# Fitting a nanobody to the helices of Pcc1

A helical protein surface poses a mixed chemical problem: a binder has to cover exposed hydrocarbon while giving nearby charged and polar groups a partner or access to water. Here the surface belonged to the transcription factor Pcc1, from Euryarchaeota, and the binder was a 113-residue nanobody. All structures and binding outcomes were computational predictions, and none was measured.

Target sequence: MKDAHIEIVYIHEKAKDIERLLRIEEDSSPFYKTKSQIKTEGNILKIEIESEDIPALRGSFNTFMNWLMAIEEGMKL

Starting nanobody: QVQLQESGGGLVQPGGSLRLSCAASGTSLGGNPTGWYRQAPGKERELVASIFRRDYVYYAESVEGRFTISRDNVKNTLYLQMNSLKPEDTAMYYCRDLLTGSWGQGTQVTVSS

Here is the predicted structure of the unmutated complex.
């Protein structure tokens, strides 16, 4: 049994707005072989990604990072 | 190859209106976060408005209430409706696909008496 896990922690006062935008993107582009969860508490946004397939995990991580970059730019964070 | 082409700029008096368009090819604007930027002479390019999937929008404080960003996914076109224009809105306006980073070539808006 193998399983790999990534957690991205992003701290910003607009964490809830960022979570909403990420969920919208995730619903439109479901991941292959990857499970993901997005949680926010106060200013802390956590993105958890898990997979038994390392290439799929890397792809999902890169996708989340690309979405975060677009959100940072488009919300002038 | 992603290409973005702005149009609709021109000369307008203060208080007037203009509608900018950004037509895309080589990509779909239907899902990607997209935005309008402007650059006045001697100043840095600044974000004016952006639109995300499901029509989540952001506006710079300087234009909020006067400008409206929208898009037509069938025509693959992004819009900026600019009302109550002021001389300080004079700039070259650019559209940008925020996910790919691609820029248009710009359209000039001049607000002057």
């Amino acid at each position: 049994m193998k399983d790999a896990h990534i957690e991205i922690v992003y701290i910003h006062e607009k964490a809830k707005d960022i979570e909403r935008l990420l969920r919208i993107e995730e619903d439109s582009s479901p991941f292959y072989k990857t499970k993901s969860q997005i949680k926010t508490e106060g200013n802390i946004l956590k993105i958890e990604i898990e997979s038994e397939d390392i290439p799929a995990l890397r792809g999902s991580f890169n996708t989340f990072m690309n979405w975060l970059m677009a959100i940072e730019e488009g919300m002038k964070l | 190859q992603v290409q973005l082409q702005e149009s609709g700029g021109g000369l307008v008096q203060p208080g007037g209106s203009l509608r900018l368009s950004c037509a895309a090819s080589g990509t779909s604007l239907g899902g990607n976060p997209t935005g309008w930027y402007r650059q006045a002479p001697g100043k840095e390019r600044e974000l004016v408005a952006s639109i995300f999937r499901r029509d989540y929008v952001y506006y710079a404080e300087s234009v909020e209430g006067r400008f409206t960003i929208s898009r037509d996914n069938v025509k693959n076109t992004l819009y900026l409706q600019m009302n109550s224009l002021k001389p300080e809105d004079t700039a070259m306006y650019y559209c940008r696909d925020l996910l790919t980073g691609s820029w248009g070539q710009g359209t000039q808006v001049t607000v002057s008496s």

Residues are numbered sequentially along each chain, without an antibody numbering scheme.

In the starting model, the binder's CDR2 loop spanned two helical stretches of the target, one carrying L21, I24, E25 and S28, the other I71, G74 and M75. The binder's framework Y37 and CDR3 R96 met target E73, while its CDR3 leucines L98 and L99 lay against target A70 and N66. Each trial mutated the incumbent, the best design up to that point, and was compared with it.

## Trial 1: F52→H

F52→H greatly reduced predicted binding. The binder's F52, in CDR2, had rested against target L21, I71, G74 and M75, a nonpolar patch shared between the helices. With histidine, the complex could not be modelled reliably. The smaller, more polar ring probably suited this patch poorly, since burying its nitrogens without hydrogen-bond partners is costly.

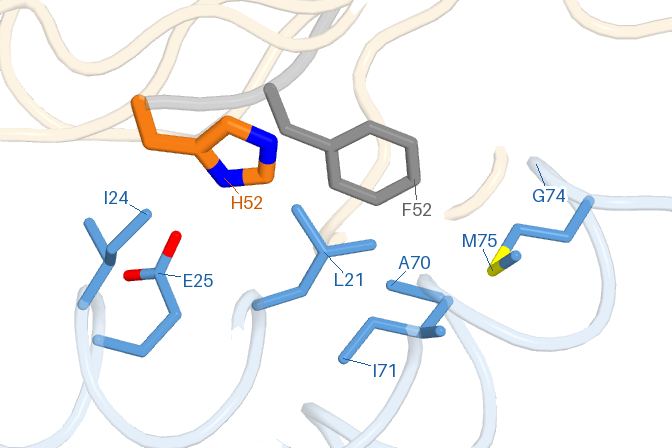
F52→H near target L21, I71, G74 and M75, with the old side chain gray, the new one orange and target residues blue. Here and below, any dashes link polar atoms that lie close in one sampled model; a bond that most other predictions lack is treated as absent in the text.

## Trial 2: G31→L, F52→E, R53→H and L98→F

The combination of G31→L, F52→E, R53→H and L98→F came out far behind in the prediction. Binder G31 in CDR1 had only grazed target E25, whereas R53 in CDR2 had formed a salt bridge with it, and L98 had touched target A70. No dependable binding geometry emerged. A carboxylate on the nonpolar patch under F52 was a plausible liability, but its effect could not be separated from the others.

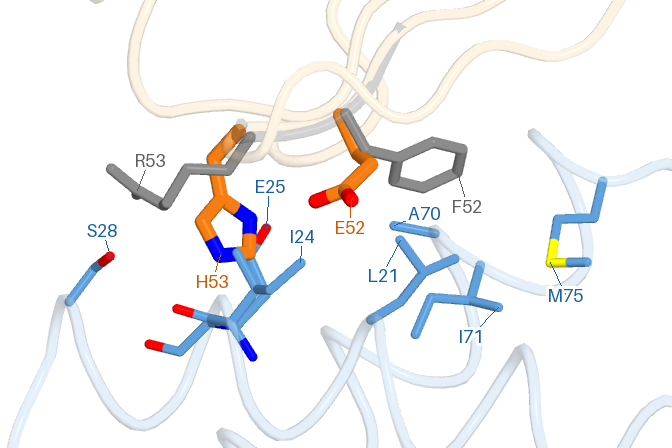
F52→E and R53→H, laid onto the earlier design's pose, near target L21, I24, E25 and I71.

## Trial 3: R53→N

With R53→N, predicted binding was reduced. The binder's arginine had lain along target I24 and S28, hydrogen-bonded to that serine and paired its charge with E25. Asparagine touched and hydrogen-bonded to E25 alone. A short neutral amide apparently could not replace the arginine's reach and charge in this design.

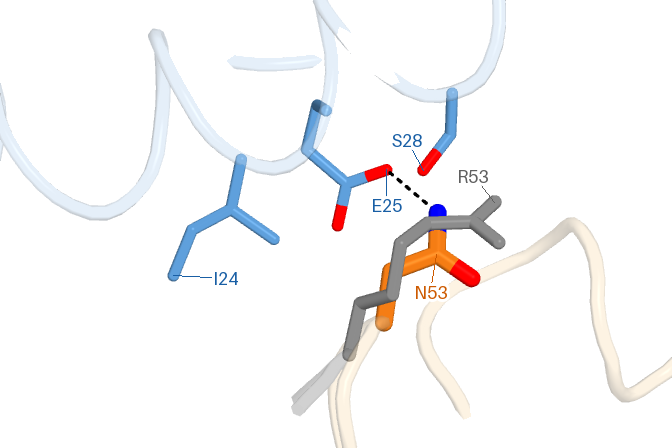
R53→N beside target I24, E25 and S28.

## Trial 4: R53→A

R53→A also came out behind in the prediction. Alanine only brushed target I24 and E25, giving up the salt bridge and the hydrogen bond to target S28. Binder P33 in CDR1 gained contact with target A70, but that seemingly did not make up for the loss.

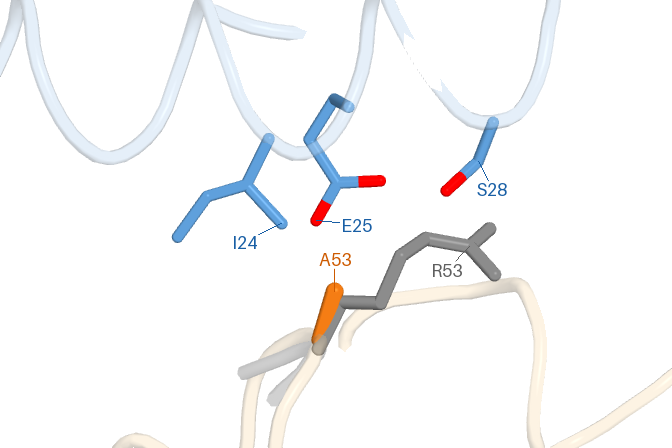
R53→A beside target I24, E25 and S28.

## Trial 5: R54→T

Predicted binding was reduced by R54→T in CDR2. Both side chains touched target I24, so the direct contact did not explain the result. Elsewhere, binder Y56 gained contact with target M75, and binder R53 lost its hydrogen bond to target S28. The short, branched threonine may have shifted the loop, or the positive charge may have been useful near the target's acidic residues.

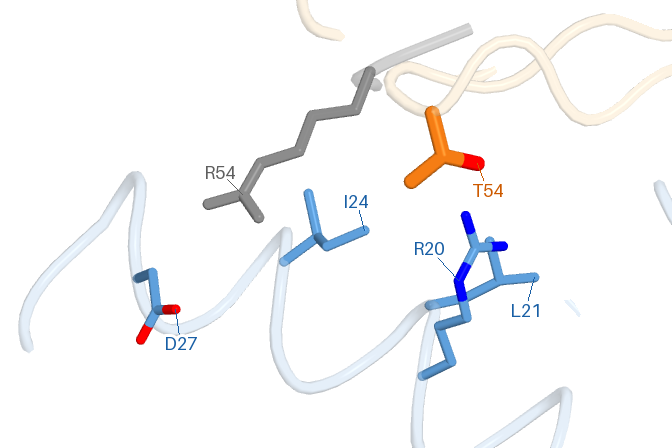
R54→T near target R20, L21, I24 and D27.

## Trial 6: F52→Y, Y58→T, R96→F and L98→Y

Together, F52→Y, Y58→T, R96→F and L98→Y sharply reduced predicted binding, and the binder's placement became uncertain. The set added a hydroxyl at the nonpolar patch, removed the CDR2 ring lying against target M75 and K76, and enlarged the side chain at A70. It also removed the charge that had paired with target E73. Any of these could have contributed.

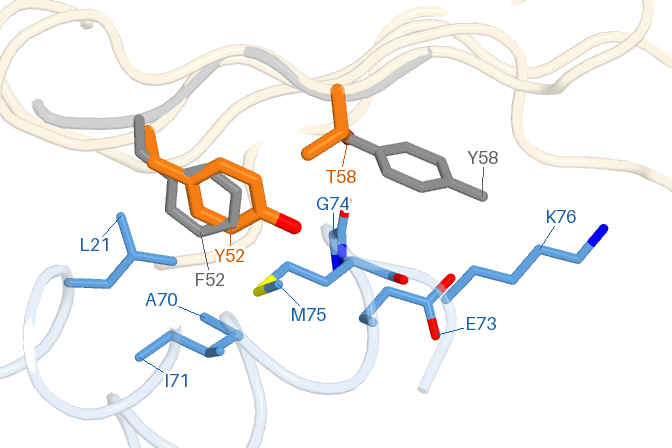
F52→Y and Y58→T, laid onto the earlier design's pose, near target L21, I71, M75 and K76.

## Trial 7: P33→D, R54→E, Y58→S and L98→V

The variant with P33→D, R54→E, Y58→S and L98→V fell far behind in the prediction and had no trustworthy docked structure. Binder P33 had sat at the fringe of target E25 and A70, and R54 against I24, so the new carboxylates may have been repelled by E25 and its acidic neighbors. Shortening Y58 and L98 also removed material that had covered target M75, K76 and A70. No single cause was isolated.

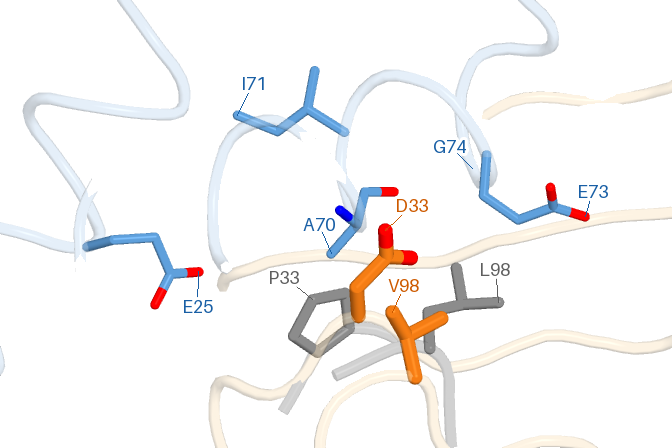
L98→V and P33→D, laid onto the earlier design's pose, near target E25, A70 and E73.

## Trial 8: R53→Y

R53→Y reduced predicted binding by a wide margin. Tyrosine still lay against target I24 and S28, but made neither the salt bridge to E25 nor the hydrogen bond to the serine. Asparagine and alanine had also lost those interactions at less cost, which suggested that the bulky, rigid ring brought a problem of its own.

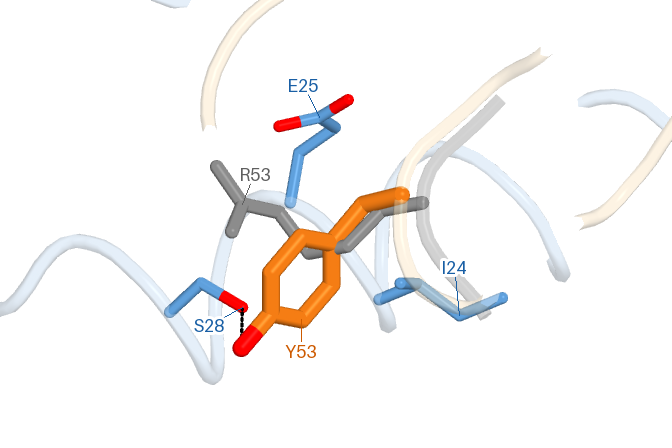
R53→Y beside target I24, E25 and S28.

## Trial 9: S50→D

S50→D came out far behind in the prediction, with no reliable arrangement of the two chains. The binder's CDR2 serine had sat against target G74 and hydrogen-bonded to its backbone. Glycine has no side chain and lets a partner approach closely. Aspartate was probably too large and too charged for that space, and a carboxylate cannot donate a hydrogen bond as a hydroxyl can.

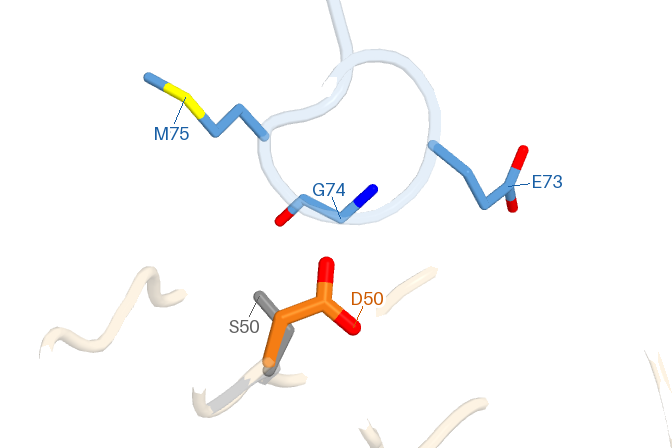
S50→D, laid onto the earlier design's pose, near target E73, G74 and M75.

## Trial 10: Y58→L

Y58→L improved predicted binding and was carried forward as the new incumbent. Tyrosine had touched target M75 and K76, whereas leucine touched M75 and L77, the last residue of the target chain. Binder L47, in the framework, also reached L77, while P33 gained target A70 and Y56 gained target R20. Binder F52 lost contact with M75. The smaller aliphatic side chain may have let a cluster of leucines form and the rest of the interface settle around it.

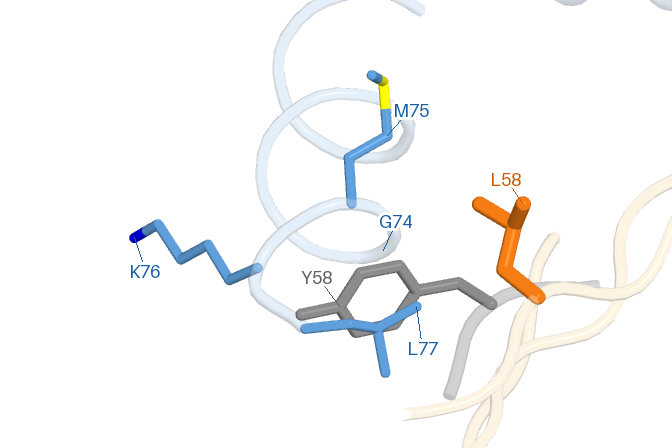
Y58→L near target G74, M75, K76 and L77.

## Trial 11: R54→K

R54→K left predicted binding essentially unchanged, and the incumbent stayed. Lysine kept the contact with target I24, and binder Y56 gained a hydrogen bond to target R20 without an evident benefit. Set beside the threonine result, this suggested that a long, positively charged side chain suited position 54, with no special need for arginine.

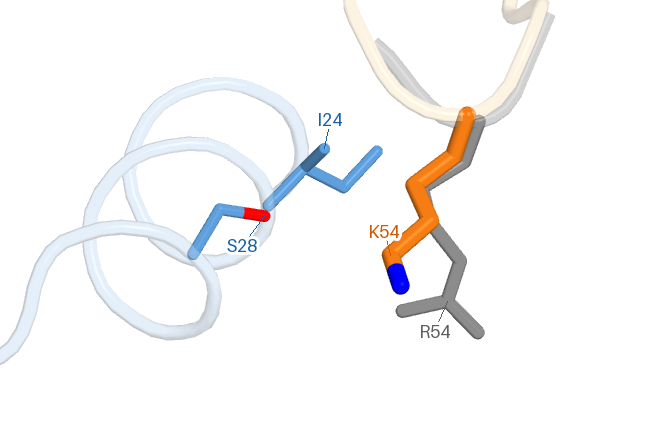
R54→K near target I24 and S28.

## Trial 12: F52→W, R53→K, Y56→V and L58→H

Predicted binding was greatly reduced by F52→W, R53→K, Y56→V and L58→H in CDR2. Tryptophan kept target L21, I71 and G74 and added A70. Lysine kept the E25 salt bridge and hydrogen-bonded to target S28, and binder R54 gained a salt bridge to target D27.

Against these gains, valine scarcely reached target R20 and L21, which Y56 had covered, and histidine kept M75 but lost L77. Binder L47 also lost L77, P33 lost A70, and Y37 moved its hydrogen bond from the side chain of target E73 to the backbone. The lost nonpolar contacts may have outweighed the new polar ones, though no one mutation could be blamed.

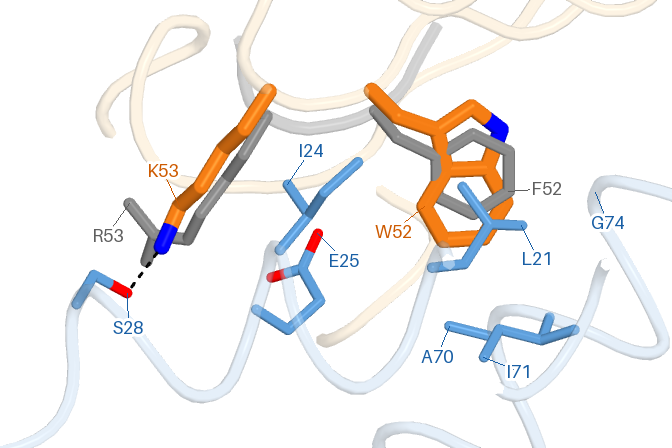
F52→W and R53→K near target L21, I24, E25, I71 and G74.

## Trial 13: G30→S

After G30→S, predicted binding was about the same, so the mutation was not kept. Neither residue at this CDR1 position made lasting contact with the target, and the added hydroxyl presumably had little to act on.

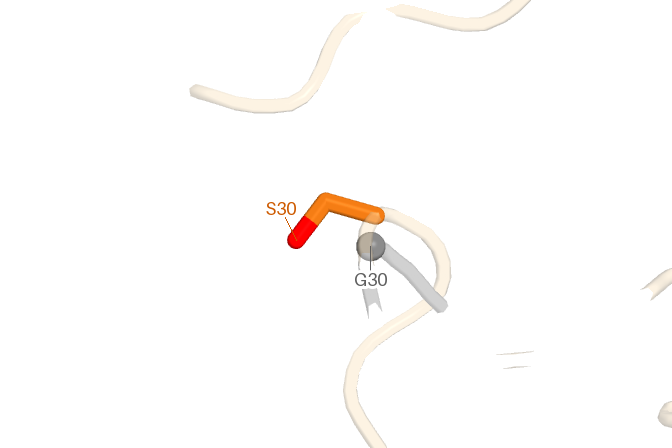
G30→S, with no target residue close enough to be drawn.

## Trial 14: P33→A, S50→G, Y59→S and L99→I

P33→A, S50→G, Y59→S and L99→I together came out far behind in the prediction, leaving the binding geometry unresolved. Binder P33 had touched target A70, L99 had touched N66, and Y59 in CDR2 had only skimmed L77. Glycine at position 50 removed the hydroxyl that had bonded to the backbone of target G74. That loss, or greater loop flexibility, might have mattered, but the mutations were not tested separately.

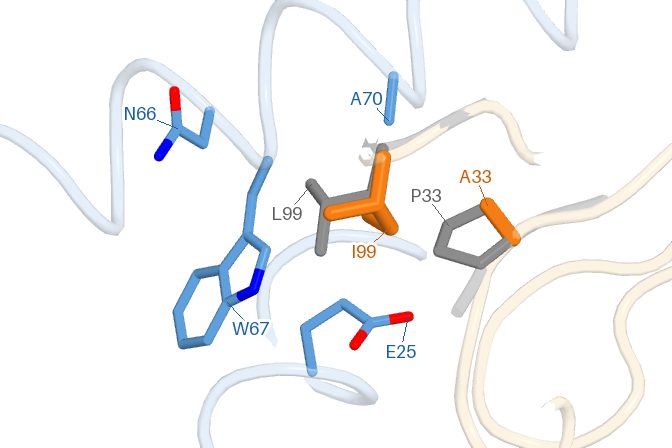
L99→I and P33→A, laid onto the earlier design's pose, near target N66, W67 and A70.

## Trial 15: Y59→L

Y59→L made no real difference to predicted binding, and the incumbent remained. Like the tyrosine, leucine made only glancing contact with target L77. Unlike its neighbor at position 58, this binder residue seemed too peripheral for the same substitution to help.

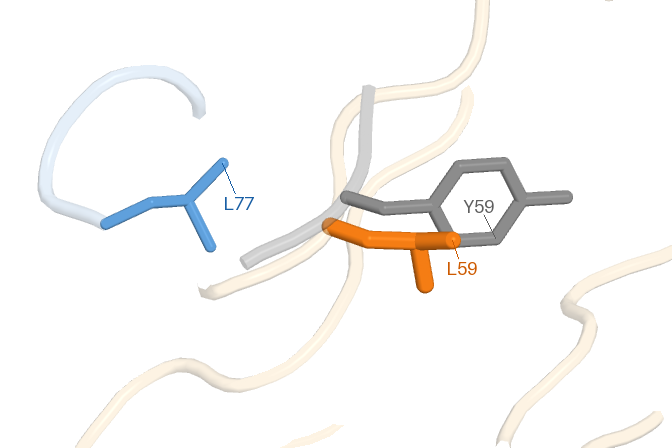
Y59→L near target L77.

## Trial 16: S50→A, R54→H, Y59→H and L98→G

With S50→A, R54→H, Y59→H and L98→G, predicted binding was much reduced, and no convincing complex was obtained. Alanine could not make the serine's hydrogen bond to target G74, and glycine had no side chain to cover target A70. Histidines replaced the positive residue at target I24 and the tyrosine at the edge of L77. The result was consistent with a need for the position 50 hydroxyl, without establishing it.

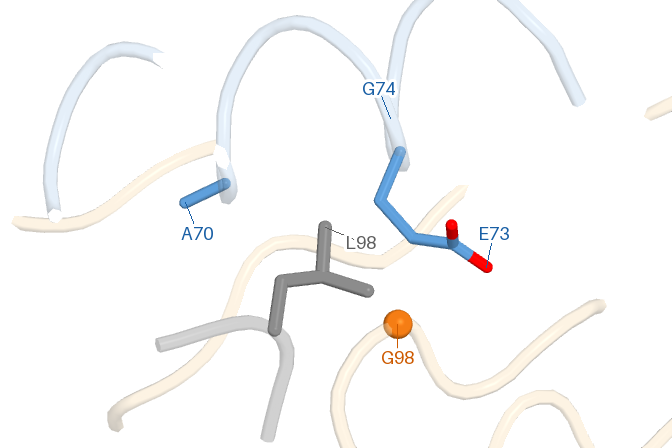
L98→G near target A70, E73 and G74.

## Trial 17: S28→T, R53→A, R54→K and V57→A

The binder mutations S28→T, R53→A, R54→K and V57→A came out ahead in the prediction, and all four passed into the new incumbent. Positions 28 in CDR1 and 57 in CDR2 had no persistent target contact before or after, and K54 kept the contact with target I24. A53 gave up the salt bridge and the contact with target S28, but nestled against I24 and E25 and hydrogen-bonded to E25 through its own backbone. Binder L99 gained target A70, while L58 lost M75.

R53→A alone had reduced predicted binding in the starting design, where the alanine hardly reached the helix. Here, with L58 present and the other mutations alongside, the loop may have sat closer, allowing its backbone to serve as the partner for E25. The gain could be credited only to the combination.

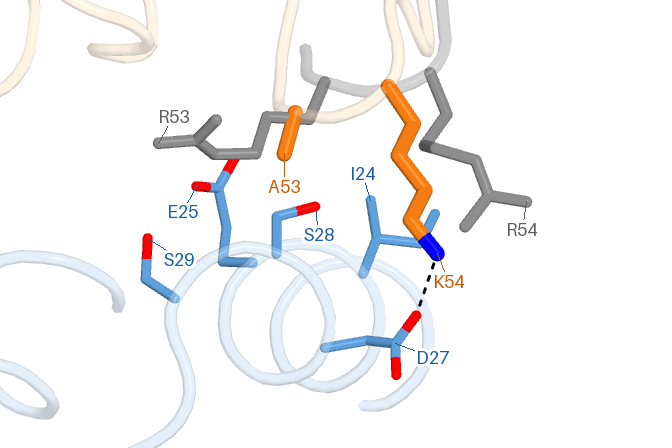
R53→A and R54→K near target I24, E25, D27 and S28.

## Trial 18: T34→M

Predicted binding was effectively unchanged by T34→M, which was not retained. Neither threonine nor the longer methionine engaged the target consistently from this CDR1 position, which probably explained the lack of effect.

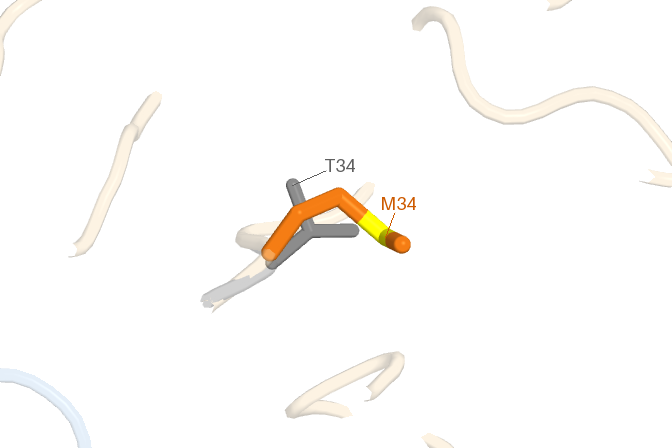
T34→M, with no target residue close enough to be drawn.

## The final design and what the target wanted

The best design came from trial 17 and carried S28→T, R53→A, R54→K, V57→A and Y58→L. It came out far ahead of the starting nanobody in the prediction, and its interface was modelled with confidence.

Final nanobody: QVQLQESGGGLVQPGGSLRLSCAASGTTLGGNPTGWYRQAPGKERELVASIFAKDYALYAESVEGRFTISRDNVKNTLYLQMNSLKPEDTAMYYCRDLLTGSWGQGTQVTVSS

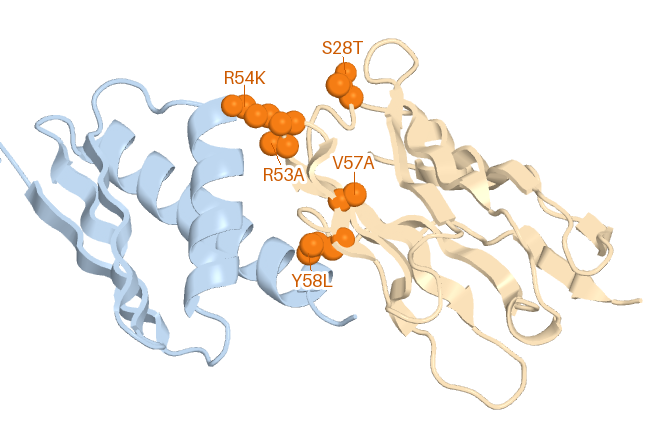
The whole final complex, with the target pale blue, the binder pale orange and side chains that differ from the start as orange spheres.

The predictions favored nonpolar cover across both helices and the chain end. Binder F52 covered target L21, I71 and G74, and Y56 covered R20, L21 and I24. Leucine was preferred to tyrosine at position 58, where it joined binder L47 against target L77. Binder P33, L98 and L99 gathered around target A70, with L99 also at N66, although none was varied alone.

Among polar contacts, the favored designs all kept the small S50 hydroxyl at the backbone of target G74, and both Y37 and R96 at target E73, though that pair's importance was not isolated. Position 54 did best with arginine or lysine against target I24. Position 53 needed to engage target E25, through an arginine salt bridge in the starting context or an alanine's backbone in the final one.

The predictions argued against histidine at binder position 52, aspartate at 50, threonine at 54, and tyrosine or asparagine at 53. More tentatively, they disfavored adding negative charge near target E25 or giving up nonpolar contact with L21 and L77, even in exchange for a new salt bridge.